Nanobody substitutions against TusC

The target is the sulfurtransferase complex subunit TusC from Gammaproteobacteria.

Target sequence: MSTTETKNLLFVFDKAPHSSPAAKEGLDALLTASAFGQNVTLLLIGDGIYQIMTNQDPSLLPSKNTAAIFQALDMYGIEKIVTLQSTLDERNLTTADLTIECGIISNDEIADLYSAQQQILSF

Starting nanobody, numbered sequentially along the chain: EVQLVESGGGLVQTGDSLRLSCAASGSDFILLIMAWFRQAPGKQRELVARVDIAGQAKYADFAKVRFTISRDTAKQTVYLQMSSLRPEDTAVYYCAVADKRGIYWGQGTQVTVSS

This is the structural model for those sequences.
Amino acid sequence: MSTTETKNLLFVFDKAPHSSPAAKEGLDALLTASAFGQNVTLLLIGDGIYQIMTNQDPSLLPSKNTAAIFQALDMYGIEKIVTLQSTLDERNLTTADLTIECGIISNDEIADLYSAQQQILSF
Amino acid sequence: EVQLVESGGGLVQTGDSLRLSCAASGSDFILLIMAWFRQAPGKQRELVARVDIAGQAKYADFAKVRFTISRDTAKQTVYLQMSSLRPEDTAVYYCAVADKRGIYWGQGTQVTVSS
């Protein structure tokens, strides 16, 4: 018997690609939750924004496999991808520096986003 | 390696129905997404529909009314039921599946809709 209870899940990536192995675990969880019908949102803040950056410094880039998955998130059905304006500003980045479309949210919007989630997972 | 076998294409008349099938084999991981794309001559490949493991589907605007995607998890097979076919539906239809490691493509099956 299958239940279709949909949960709102927030996946927060806030660590640089090479500082922790957590990104692969987070992607596995994100892809699985989305594929099983959960309402997922991906939030890239802090150094997590480098997971989707077109950086010329190879030391900041994720592995090829990880980068390829982030670039294909729409194929996996993940369309709610957001960051903060302050995350971009603090790093002198704009949306043109990102490999995928990413929404920019305000402080008010992030508070509303967090309050609407059944679970918040950090990576 | 994941292998995909599409079938069910062919030549039909305007207004006819067709059912495309795509059987996947050889994946070491759960197939998270199964999908159909199409490519008409001189045009870019475009999504027709995709379905996740929970059965949630997304359709391109042109497909929402006339096409239905479904999957059979036991057979690792995805279907595209196409109704009220029109000449503009003429294209090579490609099966695509995705696991946690990437996206895999079939060889394509031709669908031709004559007036």
């Amino acid at each position: 018997m299958s239940t279709t209870e949909t949960k709102n899940l927030l996946f927060v990536f806030d660590k640089a690609p090479h500082s922790s192995p957590a990104a692969k675990e987070g992607l596995d969880a994100l892809l699985t939750a989305s594929a099983f019908g959960q309402n997922v949102t991906l939030l890239l803040i802090g150094d997590g924004i480098y997971q989707i950056m077109t950086n010329q410094d190879p030391s900041l880039l994720p592995s090829k496999n990880t980068a390829a998955i982030f670039q294909a998130l729409d194929m996996y059905g993940i369309e709610k991808i957001v960051t903060l304006q302050s995350t971009l500003d603090e790093r002198n980045l704009t949306t043109a520096d990102l490999t995928i479309e990413c929404g920019i949210i305000s402080n008010d919007e992030i508070a509303d986003l967090y309050s609407a989630q059944q679970q918040i997972l950090s990576f | 390696e994941v292998q995909l076998v599409e079938s069910g294409g062919g030549l039909v008349q305007t207004g006819d129905s067709l059912r495309l099938s795509c059987a996947a084999s050889g994946s070491d991981f759960i197939l998270l997404i199964m999908a159909w794309f199409r490519q008409a001559p001189g045009k870019q490949r475009e999504l027709v529909a995709r379905v996740d493991i929970a059965g949630q589907a997304k359709y391109a605007d042109f497909a929402k009314v006339r096409f239905t995607i479904s999957r059979d998890t036991a057979k690792q097979t995805v279907y595209l039921q196409m109704s009220s076919l029109r000449p503009e539906d003429t294209a090579v239809y490609y099966c695509a599946v995705a696991d946690k490691r990437g996206i895999y493509w079939g060889q394509g099956t031709q669908v031709t809709v004559s007036s």

All structures and binding outcomes here are computed predictions, and experiments might show otherwise.

The first mutant changes I to L at position 33, in the nanobody's CDR1, and is predicted to bind far worse than the starting design. The original isoleucine rests against target Y76, while the mutant has no reliable placement on TusC. The two side chains match in size and are both hydrophobic, so the position of the branch may matter beside this ring. I33 stays.

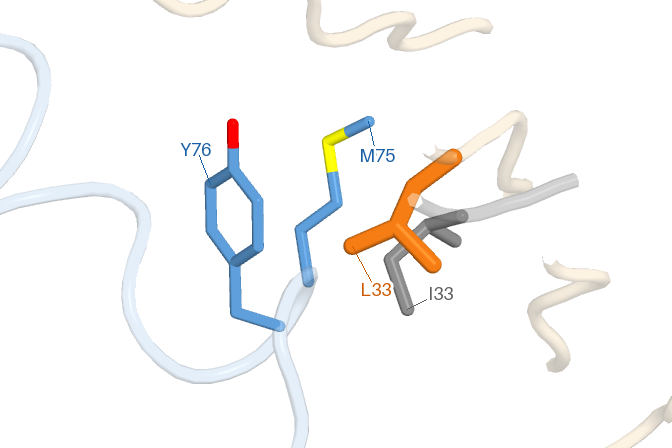
I to L at position 33 near target M75 and Y76, with the old side chain in gray, the new one in orange and target residues in blue. Only one of the repeated predictions is pictured each time, with dashes for its possible hydrogen bonds; the text goes by what most predictions agree on, which may be fewer bonds.

D to P at position 99, in CDR3, gives a large predicted loss. Binder D99 hydrogen bonds to target Y76 through its backbone, and with proline the bound arrangement becomes uncertain. Proline lacks an amide hydrogen and restricts the backbone, which could disturb the loop shape behind that bond. The substitution is dropped.

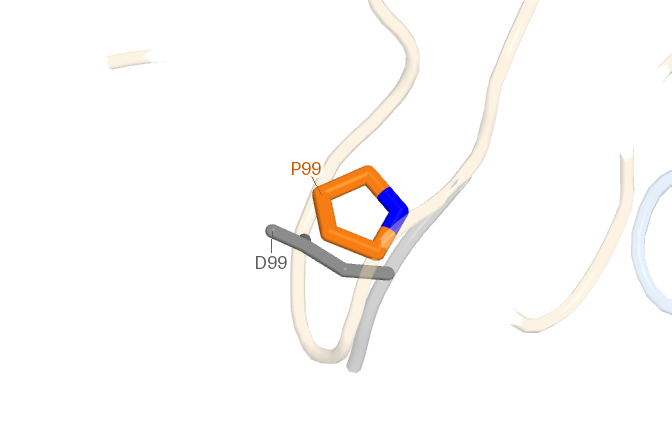
D to P at position 99 of the nanobody.

With L to I at position 32, in CDR1, the nanobody is predicted to bind worse. Either residue touches target L31, A35 and Y76, and the difference appears in CDR2. Binder D52 loses its contact with target A35, while binder A54 loses both its backbone hydrogen bond to that alanine and its contact with target F36. Moving the branch may shift how the neighboring loop sits. L32 is kept.

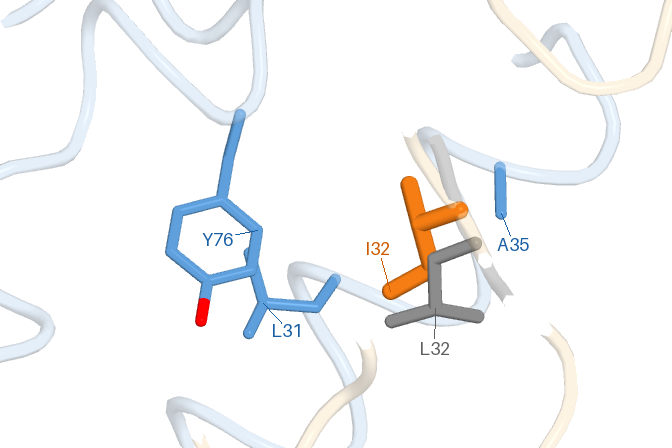
L to I at position 32, with target L31, A35 and Y76.

The next mutant pairs G to P at position 102 with I to V at position 103, and the result is a large predicted loss. In the starting CDR3, the G102 backbone hydrogen bonds to target Y76 and I103 lies against target M75. The mutant cannot be placed with confidence. Proline may forbid a turn that glycine allows, and valine may reach the methionine less well, but their effects cannot be separated. Neither is carried forward.

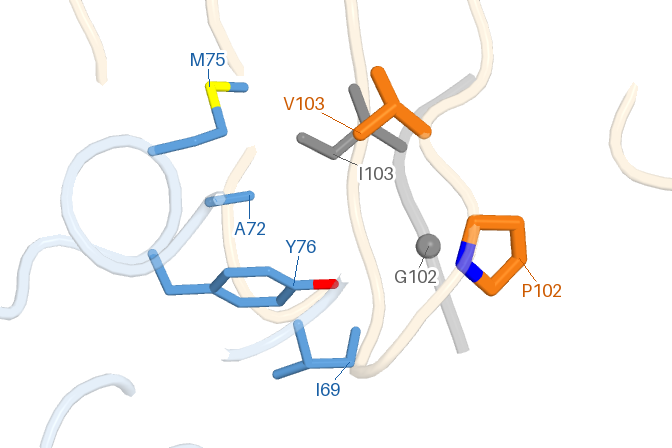
G to P at position 102 and I to V at position 103, near target I69, A72, M75 and Y76.

Changing I to L at position 53 together with A to V at position 54, both in CDR2, brings a predicted gain. Binder L53 keeps the backbone hydrogen bond to target A35 and the packing against target A35 and F36. Binder V54 still touches that phenylalanine, though it lacks the backbone bond that A54 made to target A35. A better hydrophobic fit may outweigh the missing bond, but this mutant does not show which substitution is responsible. It becomes the best design so far.

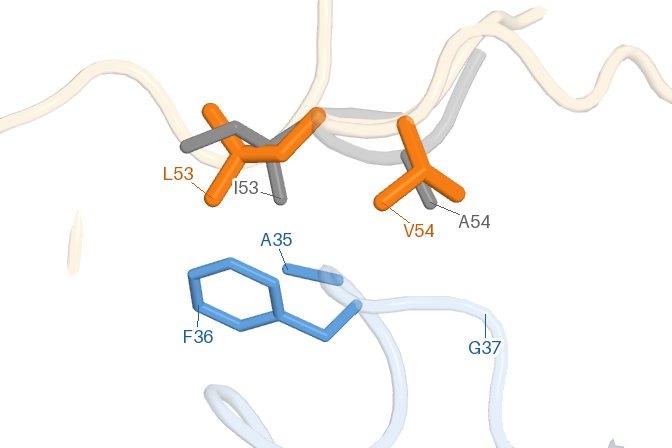
I to L at position 53 and A to V at position 54, beside target A35, F36 and G37.

A mutant with R to F at position 50, in CDR2, is predicted to bind far worse than this new design. The arginine forms a salt bridge with target E79 and touches target G77. Phenylalanine yields no dependable complex, plausibly because an uncharged ring cannot replace the glutamate's positive partner. R50 remains.

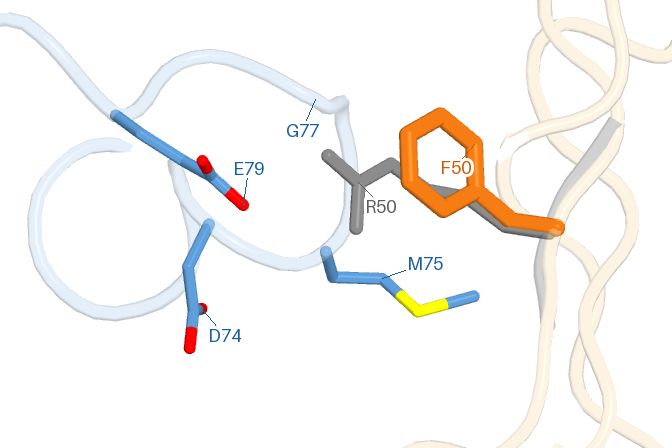
R to F at position 50, with target D74, M75, G77 and E79.

Combining L to I at position 32 with L to G at position 53 produces a large predicted loss. In the best design so far, binder L32 meets target L31 and A35, and binder L53 covers target A35 and F36. The mutant's position on the target is unresolved. Glycine removes a packing side chain and may loosen CDR2, but isoleucine at 32 was already unfavorable alone, so both could contribute. Both leucines stay.

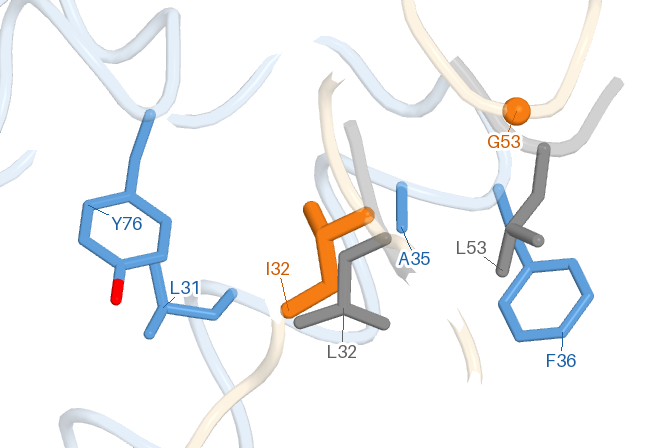
L to I at position 32 and L to G at position 53, among target L31, A35, F36 and Y76.

For I to R at position 103, the prediction is much worse binding. In the best design so far, this CDR3 isoleucine sits against target M75 and Y76, and no convincing bound structure emerges with arginine. A long, charged side chain is probably costly to bury against a methionine and an aromatic ring. The mutant is set aside.

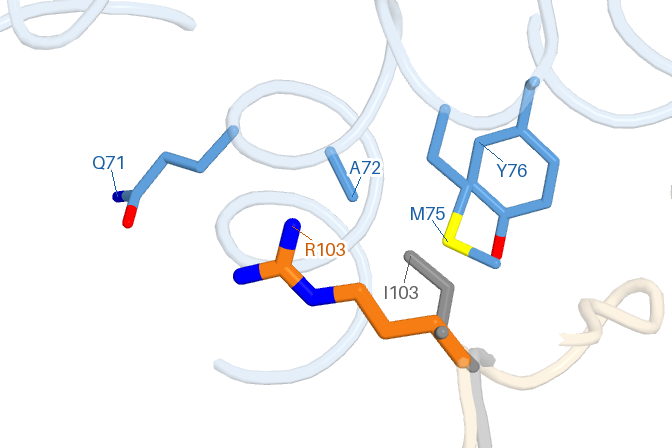
I to R at position 103, near target Q71, A72, M75 and Y76.

D to L at position 99 leads to a large predicted loss. The aspartate's hydrogen bond to target Y76 uses the backbone, which leucine could in principle also supply, yet the modelled complex is unreliable. The contacts do not explain this. Since proline and leucine both fare badly, the aspartate side chain may help CDR3 hold its shape. D99 is retained.

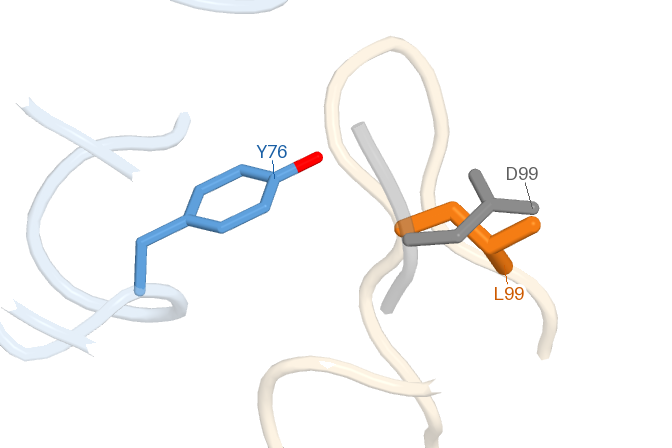
D to L at position 99, beside target Y76.

The mutant carrying I to K at position 103 is predicted to bind far worse. Isoleucine's packing against target M75 and Y76 gives way to an uncertain interface. Lysine is slimmer than arginine but shares its flexibility and positive charge, so the two results suggest that this patch prefers a compact nonpolar partner. I103 stays.

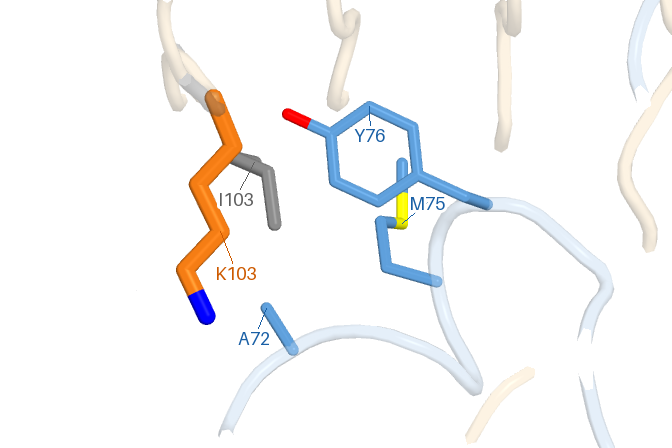
I to K at position 103, with target A72, M75 and Y76.

K to Q at position 100 and G to V at position 102, made together in CDR3, give a large predicted loss. Binder K100 only grazes target K24, L31 and I69, whereas the binder's G102 backbone bonds to target Y76. No trustworthy contacts can be read from the mutant. Valine may crowd the loop or resist a conformation open to glycine, although a cost from the glutamine cannot be excluded. Both substitutions are discarded.

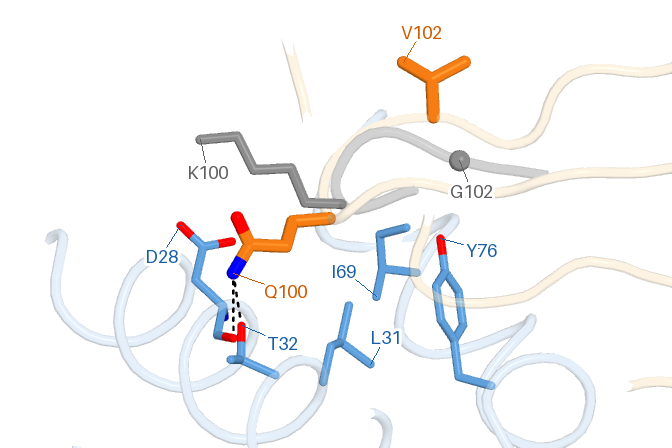
K to Q at position 100 and G to V at position 102, near target D28, L31, T32, I69 and Y76.

L to I at position 53 restores the starting residue while leaving V54 in place, and it is predicted to bind far worse than the best design so far. Leucine contacts target A35 and F36 and makes a backbone bond to the alanine, while the isoleucine version has no well-defined binding position. Isoleucine made those same contacts when its neighbor was A54, so its effect appears to depend on context. Adjacent isoleucine and valine, both branched close to the backbone, may strain the loop. L53 is kept.

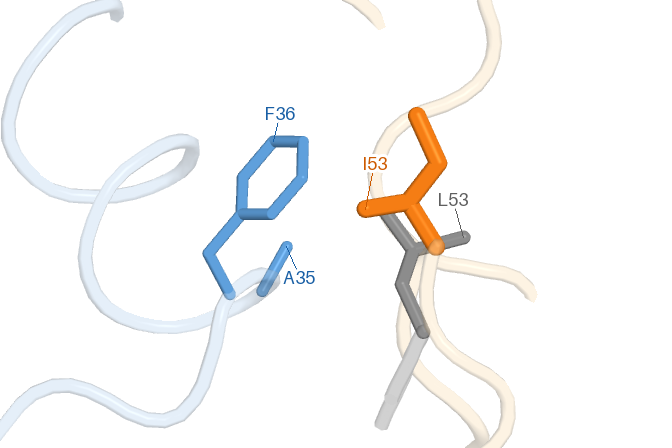
L to I at position 53, beside target A35 and F36.

With K to L at position 100, the nanobody is predicted to bind better. Where lysine only brushes the surface, leucine settles against target D28 and L31, and its backbone hydrogen bonds to target K24. The gain plausibly comes from added packing on this helix, and perhaps from removing a positive charge near the target's lysine. L100 joins L53 and V54 in the best design so far.

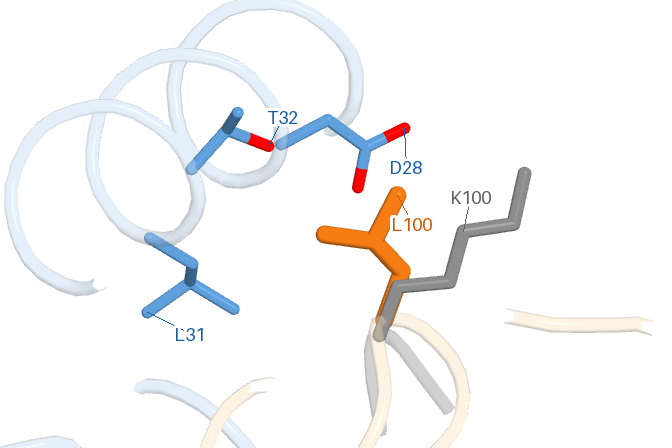
K to L at position 100, with target D28, L31 and T32.

The next mutant has L to S at position 32 and G to R at position 102, and it shows a large predicted loss. Before the change, binder L32 spans target L31, A35 and Y76, and binder G102 makes its backbone bond to the same tyrosine. Afterward the placement is doubtful. Serine offers little hydrophobic surface, and arginine adds bulk and charge where there was no side chain, so either could be responsible. Neither is kept.

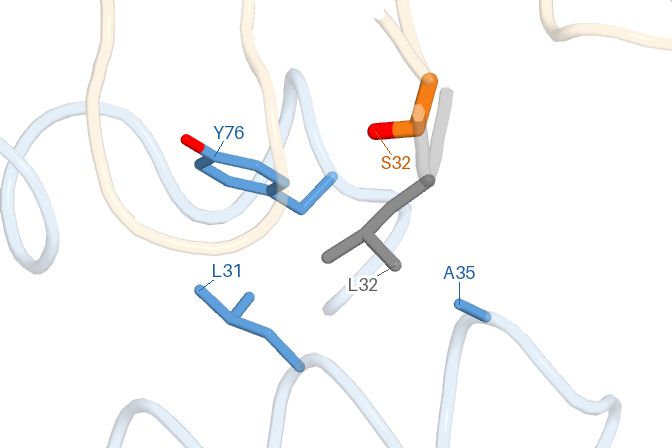
L to S at position 32, near target L31, A35 and Y76.

On its own, L to V at position 32 is predicted to bind much worse. Leucine's contacts with target L31, A35 and Y76 have no reliable counterpart in the mutant. Valine is hydrophobic but shorter, and like isoleucine it branches next to the backbone. This suggests that the site depends on reach and shape as well as nonpolar character. The best design so far is unchanged.

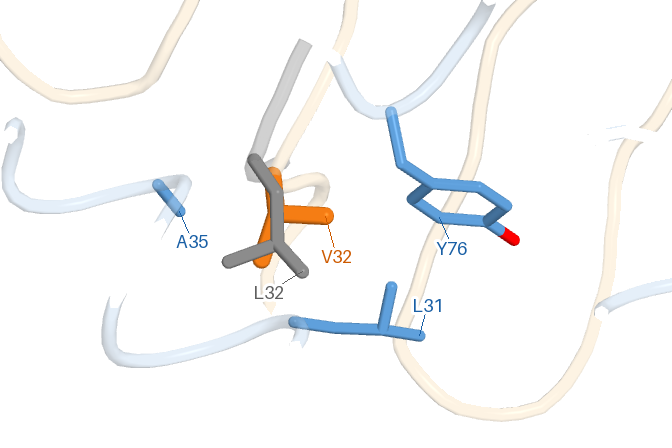
L to V at position 32, beside target L31, A35 and Y76.

Changing L to R at position 32 results in a large predicted loss. Arginine is long enough to reach target L31, A35 and Y76, where leucine sits, but the mutant finds no clear way to dock. Placing a charge in this largely nonpolar patch is a likely cause. L32 stays.

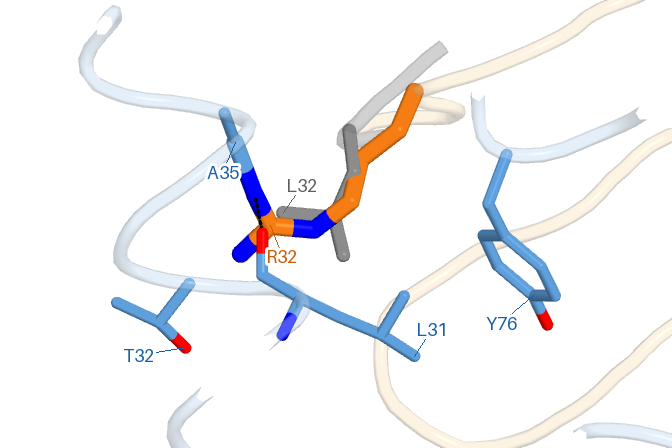
L to R at position 32, with target L31, T32, A35 and Y76.

D to N at position 52, in CDR2, gives a predicted gain. Asparagine touches target A35 just as aspartate does, and elsewhere binder I33 picks up a contact with target M75. The substitution removes a negative charge with little change in shape, which may make the residue easier to bury and let the nanobody sit more snugly. The local contact alone does not explain the gain. N52 is carried forward.

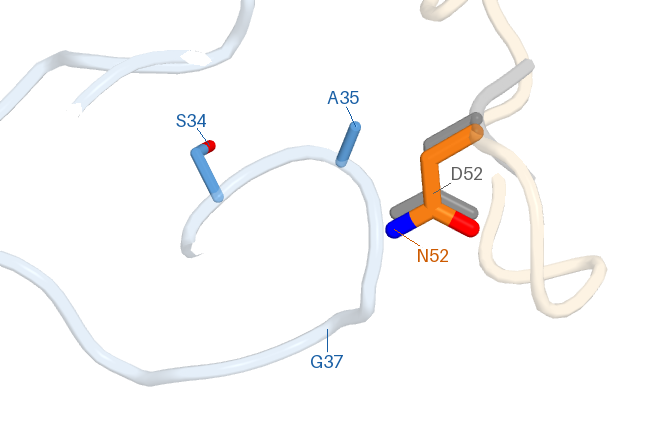
D to N at position 52, near target S34, A35 and G37.

This last mutant is the best design overall. It carries D to N at position 52, I to L at position 53, A to V at position 54 and K to L at position 100. It is predicted to bind far better than the starting nanobody, and its interface is modelled with confidence.

Final sequence: EVQLVESGGGLVQTGDSLRLSCAASGSDFILLIMAWFRQAPGKQRELVARVNLVGQAKYADFAKVRFTISRDTAKQTVYLQMSSLRPEDTAVYYCAVADLRGIYWGQGTQVTVSS

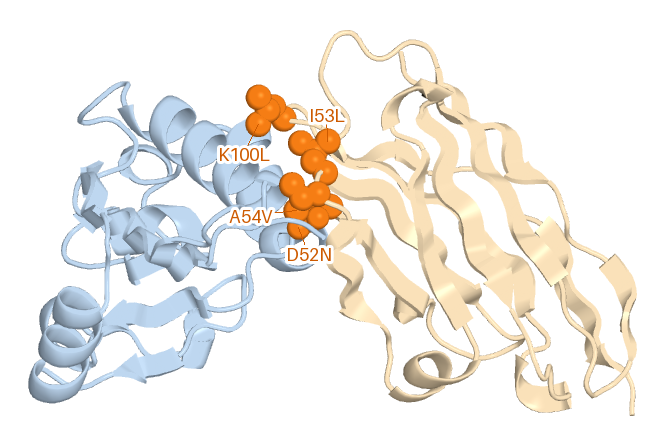
The whole final complex, with the target in pale blue, the nanobody in pale orange and the side chains that differ from the start as orange spheres.

The predictions favor a binder that covers the nonpolar surfaces of the TusC helices with closely fitting side chains. Target M75 and Y76 are central. Binder I33, A98 and I103 touch both, the binder's own A35 and F37 add packing on the methionine, and the backbones of binder D99 and G102 hydrogen bond to the tyrosine. Aspartate is preferred at 99, and glycine looks worth keeping at 102, although it is only ever replaced alongside another substitution.

Along the target helix bearing L31, A35 and F36, the predictions favor leucine at binder positions 32 and 100, leucine at 53 when valine occupies 54, and neutral asparagine over aspartate at 52. Positive charge suits the places where it has a partner, with binder R50 and K58 forming salt bridges to target E79, and the arginine also bonding to the backbone of target D74.

The predictions argue against positive charge at binder positions 32 and 103, phenylalanine in place of R50, and proline in the CDR3 stretch that holds target Y76. They also discourage treating leucine, isoleucine and valine as interchangeable at positions 32, 33 and 53, where even moving a branch can bring a predicted loss.